# A nanobody against an SH3 domain-containing protein from Enterobacterales

The starting design was a 126-residue nanobody (VHH) that met its target, an SH3 domain-containing protein from Enterobacterales, mainly through CDR3. Every structure and binding outcome described here came from computation, and none from experiment. Residues are numbered sequentially along each chain, without an antibody numbering scheme.

Target sequence (possibly one domain of the protein): MRKGIVIHDYVSAYPNPIKLQAGDIVSISHSDIEYPYWIWTTNSLNVSGWVPQQILDLIYPDNAICKEDYTAHELTVKAGEYLYLDRVLNGWYWAYKDSGEAGWMPQEYIDSKMP

Starting nanobody: QVQLQESGGGLVQAGGSLRLSCAASGSISSFFFVGWYRQAPGKEREFVAGIYSGGNTNYADSVKGRFTISRDNAKNTVYLQMNSLKPEDTAVYYCAVRKQPSLGTRSTDVSAMDYWGQGTQVTVSS

Predicted starting complex, target first:
Amino acid sequence: MRKGIVIHDYVSAYPNPIKLQAGDIVSISHSDIEYPYWIWTTNSLNVSGWVPQQILDLIYPDNAICKEDYTAHELTVKAGEYLYLDRVLNGWYWAYKDSGEAGWMPQEYIDSKMP
Amino acid sequence: QVQLQESGGGLVQAGGSLRLSCAASGSISSFFFVGWYRQAPGKEREFVAGIYSGGNTNYADSVKGRFTISRDNAKNTVYLQMNSLKPEDTAVYYCAVRKQPSLGTRSTDVSAMDYWGQGTQVTVSS
């Protein structure tokens, strides 16, 4: 895993992120011009959130099968913090704090230049 | 801390035009989203039009083709040009700012806005 440095504070304000397990059948509704390749998704507990298109197998007309475990959980971080960067999807990093906490971060809030 | 001040509301006859302004105390171009919302008596506050940091715009279906949002980054001001006004457009119009994106809310959700202006009344007479 590569390290990146947070260059802008980010505060998670989303207390109940959508959670999915591989194999879940979910409802999907639409995309948003500012969330390209994210799909607004609702799980069986009626919790909604953005889910990467890459982890959904779309089923006509308004359903999908989730291909892997997922949460829309976001990290709260301060500029100068280091994160371990796992993957990038659609402008967001899935990243880890030193504590082991994992979550999403906007790609533009992290400088990922290689050591 | 961001302060927002709306102006340009008033009384206008149906078919007329108004231009609303929202002046911000901070750099408007650094916010994820700046939007106009409106609330008529007895109704919930609803999205009207918005502009993202990258310049993309979004409009409610009820105002497409009649309203235009724009911004002037040098003045930290967002404008809503309202043409072909209808009595149904009568409401208090609010400017709102959302500082950052989130994976838990839609970009225009009322609950996602971080700062609100005090509102300006628009009244369209028949």

In CDR3, Leu103 sat among the target's Tyr35, Trp38, Trp50, Trp92 and Trp104. The loop's backbone hydrogen-bonded to the target's Tyr10, Tyr35, Trp50 and Glu74, and Arg106 lay against the target's His30 and Trp40. Phe32 of CDR1 and Tyr52 and Asn56 of CDR2 gathered around the target's Glu34.

In each round, a script mutated the incumbent, the best design up to that point.

## Round 1: S107F

Ser107 in CDR3 hydrogen-bonded to the target's Asp32. Replacing it with phenylalanine was computed to be unfavorable, and the starting design remained the incumbent. The ring found no lasting contact, and the binder's Leu103 stopped packing against the target's Tyr35. In this setting, a polar bond seemed to have been surrendered for nothing.

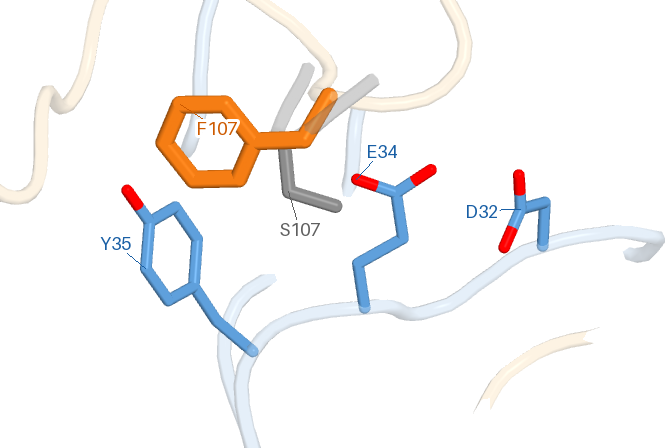
S107F, with the old side chain in gray, the new one in orange and the target's Asp32, Glu34 and Tyr35 in blue. Here and below, any dashes link polar atoms that lie close in one sampled model; the text counts only contacts that most of the models share.

## Round 2: R106Y

Arg106 of CDR3 rested on the target's His30 and Trp40. The tyrosine variant underperformed in silico and was dropped. Tyr106 kept those partners and added the target's Trp50, while the binder's Thr105 reached the target's Tyr14. The extra packing did not explain the result, though arginine's positive charge may have suited this aromatic, acid-flanked patch.

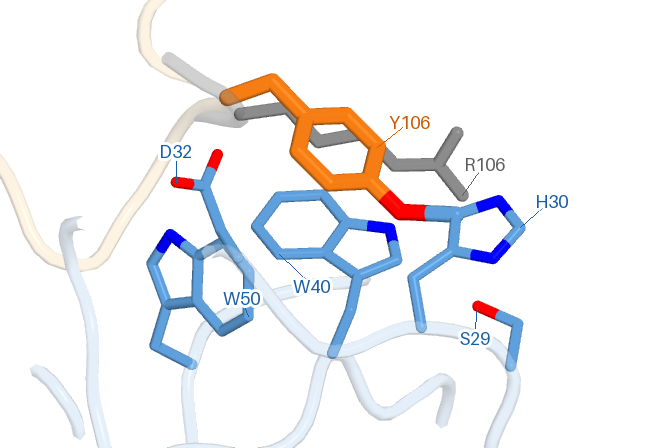
R106Y with the target's His30, Asp32, Trp40 and Trp50.

## Round 3: S53G and G54S

Neither Ser53 nor Gly54, neighbors in CDR2, had a persistent contact with the target. Swapping them brought a predicted gain, and the variant became the incumbent. Ser54 hydrogen-bonded to the target's Glu34, Gly53 made no contact, and CDR3's Ser102 and Thr105 settled against the target's Tyr14. A hydroxyl suits a carboxylate, but the glycine could also have eased the loop's turn, so the credit belonged to the pair.

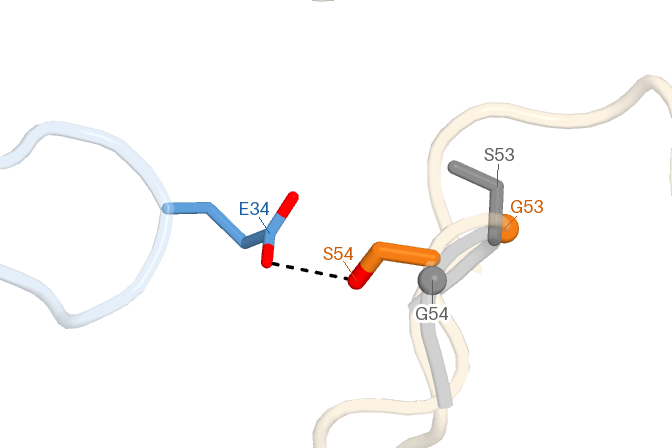
S53G and G54S with the target's Glu34.

## Round 4: G104N

Gly104 in CDR3 only grazed the target's Trp40, Ser48 and Glu74. With asparagine there, the design scored above the incumbent and replaced it. Asn104 packed against the target's Tyr14 and Pro17 and hydrogen-bonded to Glu74 and the backbone of Ala72. The binder's Arg98 also gained a bond to the target's Tyr35. The amide probably helped by filling unused space while satisfying the polar groups around it.

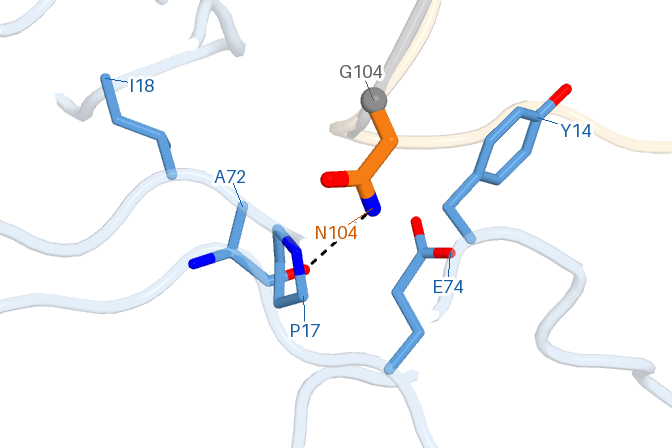
G104N with the target's Tyr14, Pro17, Ala72 and Glu74.

## Round 5: S102V

Ser102 of CDR3 packed against the target's Tyr14 and hydrogen-bonded to Tyr35 through its backbone and to Glu74 through its side chain. Valine produced a predicted loss and was not kept. It preserved the packing and the backbone bond, but the Glu74 bond disappeared, as did the binder's Arg98 bond. Leaving a carboxylate beside a nonpolar side chain was the likely cost.

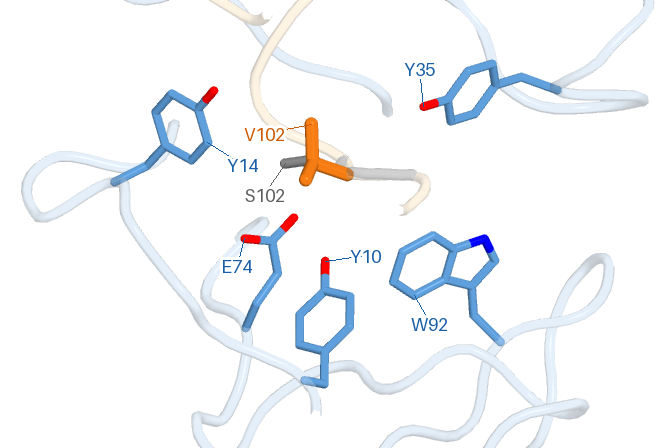
S102V with the target's Tyr14, Tyr35 and Glu74.

## Round 6: N104G and M113L

These CDR3 mutations removed Asn104, with its contacts to the target's Tyr14, Pro17, Ala72 and Glu74, and replaced Met113, which had no regular partner. The variant scored below the incumbent. Gly104 merely brushed the surface, the binder's Arg98 bond was lost, and Leu113 remained out of contact. Because round 4 had tested the reverse change at 104 alone, the missing asparagine was the probable cause.

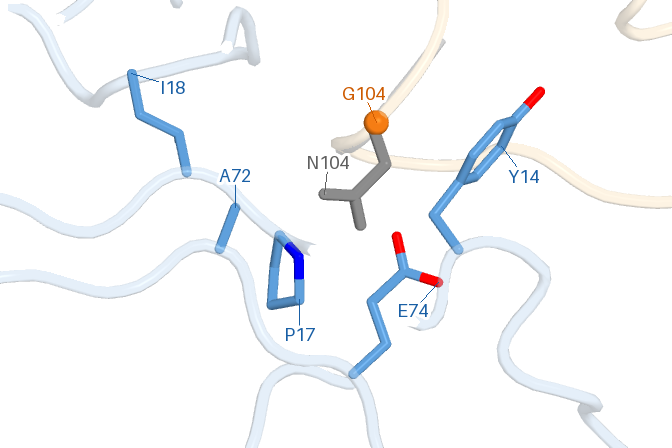
N104G with the target's Tyr14, Pro17, Ala72 and Glu74.

## Round 7: F32S and P101Q

The binder's Phe32 packed against the target's Glu34 and Tyr35, while Pro101 lay on the target's Trp92 and made a backbone bond to Tyr10. Changing both caused a large predicted loss. Ser32 fell out of contact, and the binder's Asn56 and Arg98 lost their hydrogen bonds. Gln101 kept proline's partners and added bonds to the target's Glu34. Removing the aromatic ring, loosening a proline-stiffened loop, or both could have been responsible.

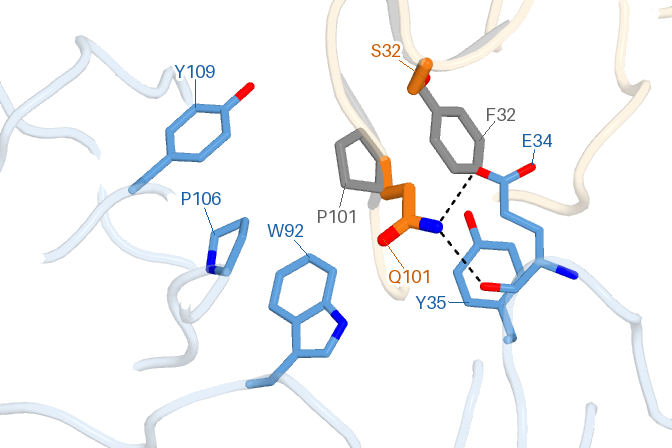
F32S and P101Q with the target's Glu34, Tyr35 and Trp92.

## Round 8: T105Y

Thr105 in CDR3 touched the target's Tyr14 and bonded through its backbone to Trp50. Tyrosine scored level with the incumbent, which stayed. Tyr105 retained both interactions, packed against the target's Ala13 and bonded to its backbone, while the binder's Arg98 bond lapsed. The site apparently had room for a ring without rewarding it.

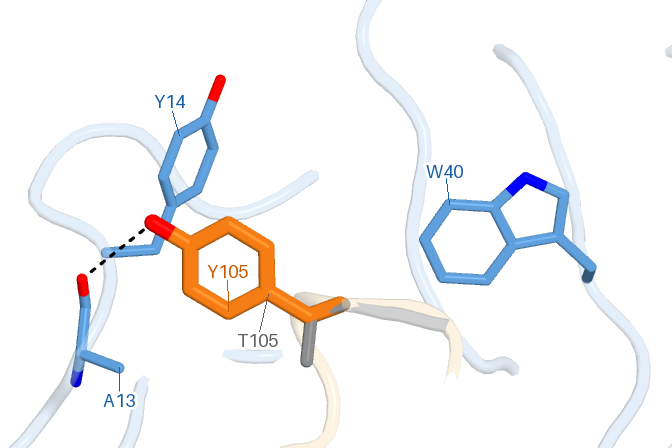
T105Y with the target's Ala13 and Tyr14.

## Round 9: Q100V

In the incumbent, CDR3's Gln100 packed against the target's Tyr10 and Tyr109 and hydrogen-bonded to the backbone of Val11. Valine was computed to be about neutral and was not adopted. It still lay against both tyrosines but could not make the hydrogen bond, suggesting that packing was enough at this position.

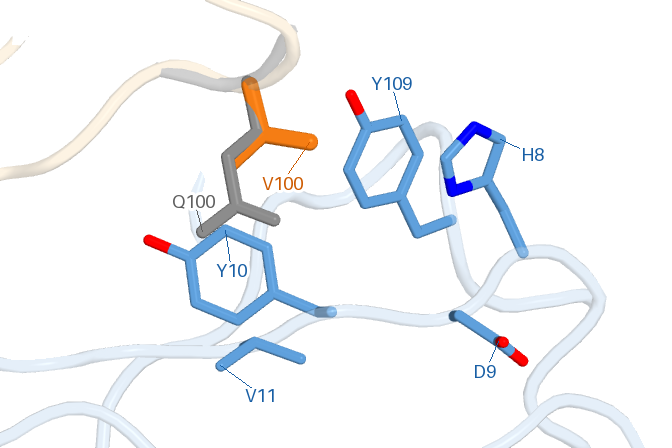
Q100V with the target's Tyr10, Val11 and Tyr109.

## Round 10: N104I and R106Y

The binder's Asn104 bonded to the target's Ala72 and Glu74 and packed against Tyr14 and Pro17, while Arg106 lay on the target's His30 and Trp40. The double mutant performed much like the incumbent in silico and did not displace it. Ile104 traded hydrogen bonds for packing on the target's Glu74, keeping Tyr14 and Pro17, and Tyr106 again reached the target's Trp50. The binder's Ala112 engaged the target's Tyr14, while Arg98 let go. Added packing may have offset the lost polar contacts, although the individual effects could not be separated.

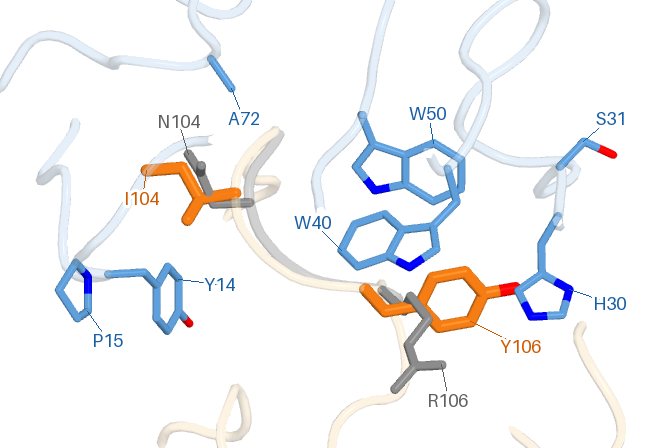
N104I and R106Y with the target's Tyr14, His30, Trp40, Trp50 and Ala72.

## Round 11: N104D and S107G

Both residues were hydrogen-bonding partners of target acids, Asn104 of Glu74 and Ser107 of Asp32. Together, the mutations were computed to be strongly unfavorable. Asp104 still packed against the target's Tyr14 and Pro17, but it lost the amide's bonds and brought a negative charge close to Glu74. Gly107 made no stable contact. Repulsion was a plausible cause, though the glycine may have contributed.

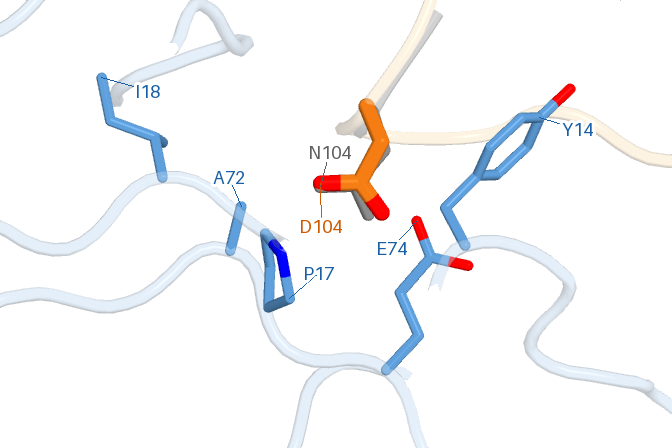
N104D with the target's Tyr14, Pro17, Ala72 and Glu74.

## Round 12: S54Y and T105F

Ser54 in CDR2 bonded to the target's Glu34, and Thr105 in CDR3 contacted the target's Tyr14 and Trp50. Placing aromatic residues at both sites gave a design that underperformed in silico. Tyr54 bonded to the target's Glu108 instead, and the binder's Phe32 also lost Glu34. Phe105 kept its backbone bond but moved its packing from the target's Tyr14 to Ala13. Since position 105 had tolerated tyrosine, disruption around Glu34 was a reasonable but unproven explanation.

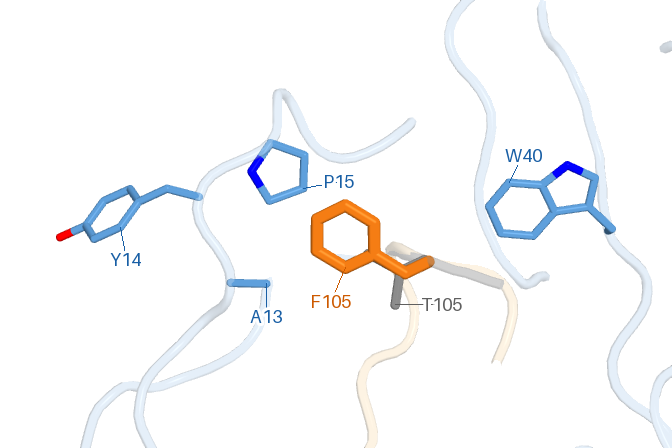
T105F with the target's Ala13, Tyr14 and Pro15.

## Round 13: L103D

The binder's Leu103 occupied the pocket formed by the target's Tyr35, Trp38, Trp50, Trp92 and Trp104, with backbone bonds to Trp50 and Glu74. The aspartate variant scored far below the incumbent. It could not be placed reliably on the target, so its contacts were unknown. Burying a carboxylate among aromatic rings and near a glutamate would be expected to carry a heavy penalty.

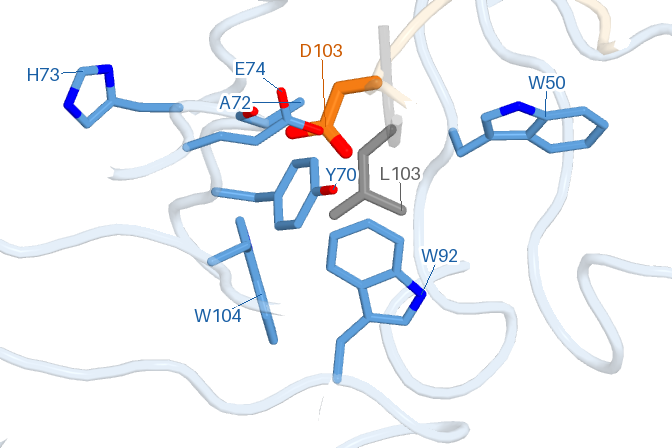
L103D laid onto the earlier design's pose, with the target's Trp50, Glu74, Trp92 and Trp104.

## Round 14: Y52H

Tyr52 of CDR2 leaned on the target's Glu34. Histidine made no appreciable difference in silico, and the tyrosine was retained. His52 packed against the same glutamate, so a smaller ring seemed able to do the same job.

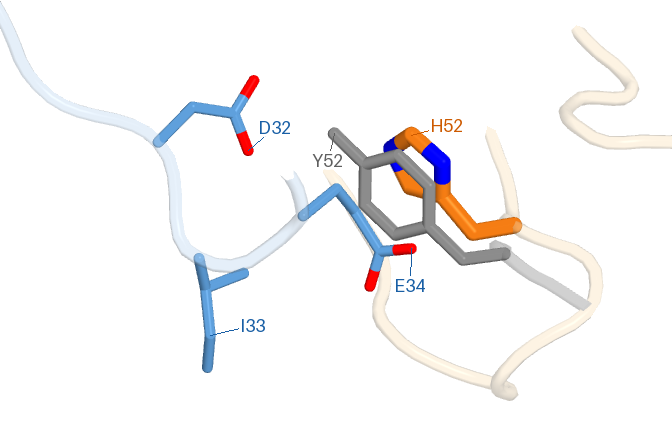
Y52H with the target's Asp32, Ile33 and Glu34.

## Round 15: S107E

The binder's Ser107 still bonded to the target's Asp32. Glutamate gave neither a predicted gain nor a loss, leaving the incumbent in place. Glu107 instead hydrogen-bonded to and packed against the target's Tyr35, which gained contact with the binder's Pro101 but lost Arg98 and Leu103. The binder's Arg106 reached the target's Trp50. These exchanges appeared to balance, implying that the serine's bond was replaceable.

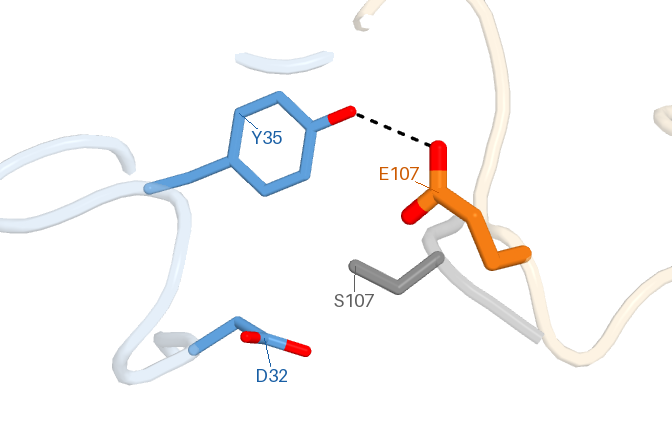
S107E with the target's Asp32 and Tyr35.

## Round 16: S54N

Ser54 supplied one of CDR2's hydrogen bonds to the target's Glu34. Asparagine scored on a par with it and was not carried forward. Asn54 bonded to the same glutamate, although the binder's Arg98 bond was absent. Either small donor evidently could serve here.

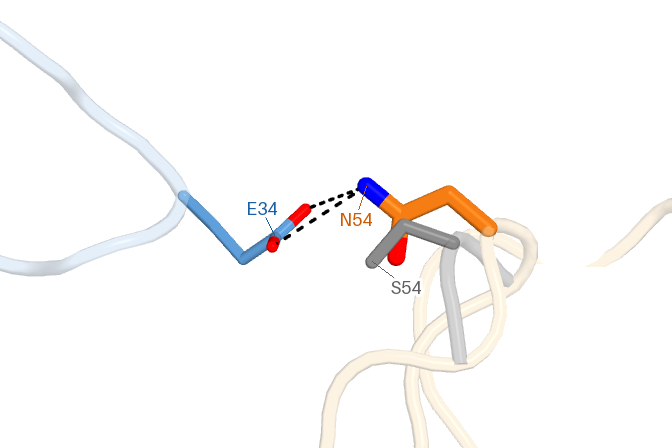
S54N with the target's Glu34.

## Round 17: L103W

Leu103 of CDR3 filled the target's aromatic pocket, packing against Trp50 and its neighbors. Tryptophan brought a large predicted loss. Trp103 kept the backbone bonds, but no longer packed against the target's Trp50 and pressed on Ala72 and Glu74. The binder's Asn104 lost its bonds to those same residues, and Arg98 lost its own. The indole was probably too bulky to fit without disturbing the adjacent polar network.

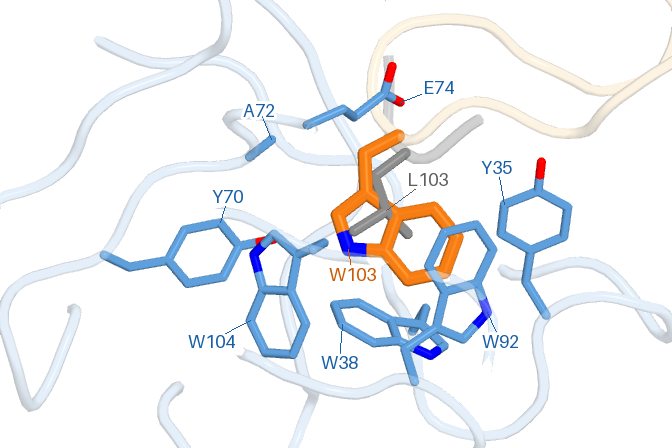
L103W with the target's Tyr35, Trp38, Ala72, Glu74, Trp92 and Trp104.

## Round 18: S107F

The mutation from round 1 again removed Ser107's bond to the target's Asp32, now in a binder carrying S53G, G54S and G104N. It outperformed the incumbent in silico and took its place. Phe107 itself only skimmed the target's Asp32, but the binder's Tyr52 now packed against that residue and Arg106 reached the target's Trp50. Leu103 kept its contact with the target's Tyr35, unlike in round 1, whereas Asn104 lost the target's Pro17 and the Arg98 bond vanished. The ring's own contacts did not explain the gain, which may have come from neighbors settling differently in the altered loops.

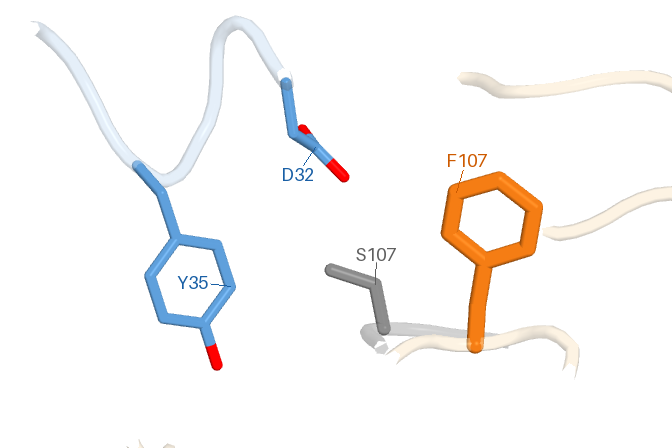
S107F with the target's Asp32 and Tyr35.

## The final design

The best design overall carried S53G, G54S, G104N and S107F. It scored far above the starting nanobody, and its interface was predicted with confidence.

Final nanobody: QVQLQESGGGLVQAGGSLRLSCAASGSISSFFFVGWYRQAPGKEREFVAGIYGSGNTNYADSVKGRFTISRDNAKNTVYLQMNSLKPEDTAVYYCAVRKQPSLNTRFTDVSAMDYWGQGTQVTVSS

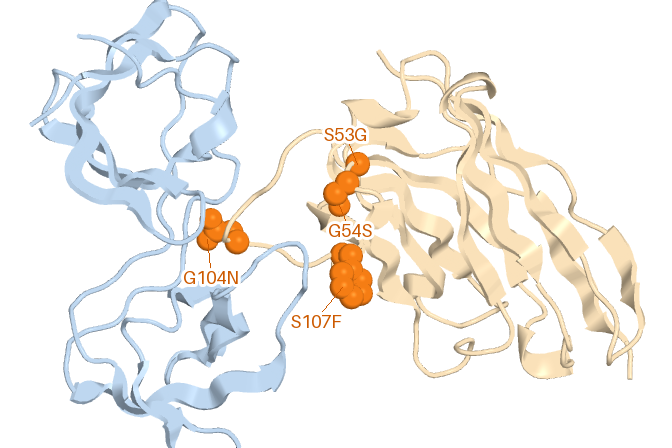
The final complex, with the target in pale blue, the binder in pale orange and the side chains that differ from the start as orange spheres.

## What this target wants from a binder

The predictions favored a CDR3 held by backbone hydrogen bonds, with leucine at 103 in the target's aromatic pocket. Both a charged and a much larger residue there were strongly disfavored.

Beside the pocket, they favored neutral donors for the target's Glu74: serine at binder position 102 and asparagine at 104. Valine at 102 and glycine at 104 fared worse, and aspartate at 104 was suspect. Isoleucine at 104 broke even only as tested alongside R106Y, which on its own had been less favorable than arginine against the target's His30 and Trp40.

Around the target's Glu34, the predictions favored a small donor at binder position 54, following Gly53, and accepted tyrosine or histidine at 52. They argued against replacing the binder's Phe32 and Pro101 together. Positions 100 and 105 were more permissive, and the Arg98 bond appeared dispensable.

Phenylalanine at 107 was favored only after the other changes were in place, so a mutation's predicted value depended on its surroundings. Additional contacts alone were a poor guide to predicted binding, which rested more on matching size and charge at the pocket and its acidic rim.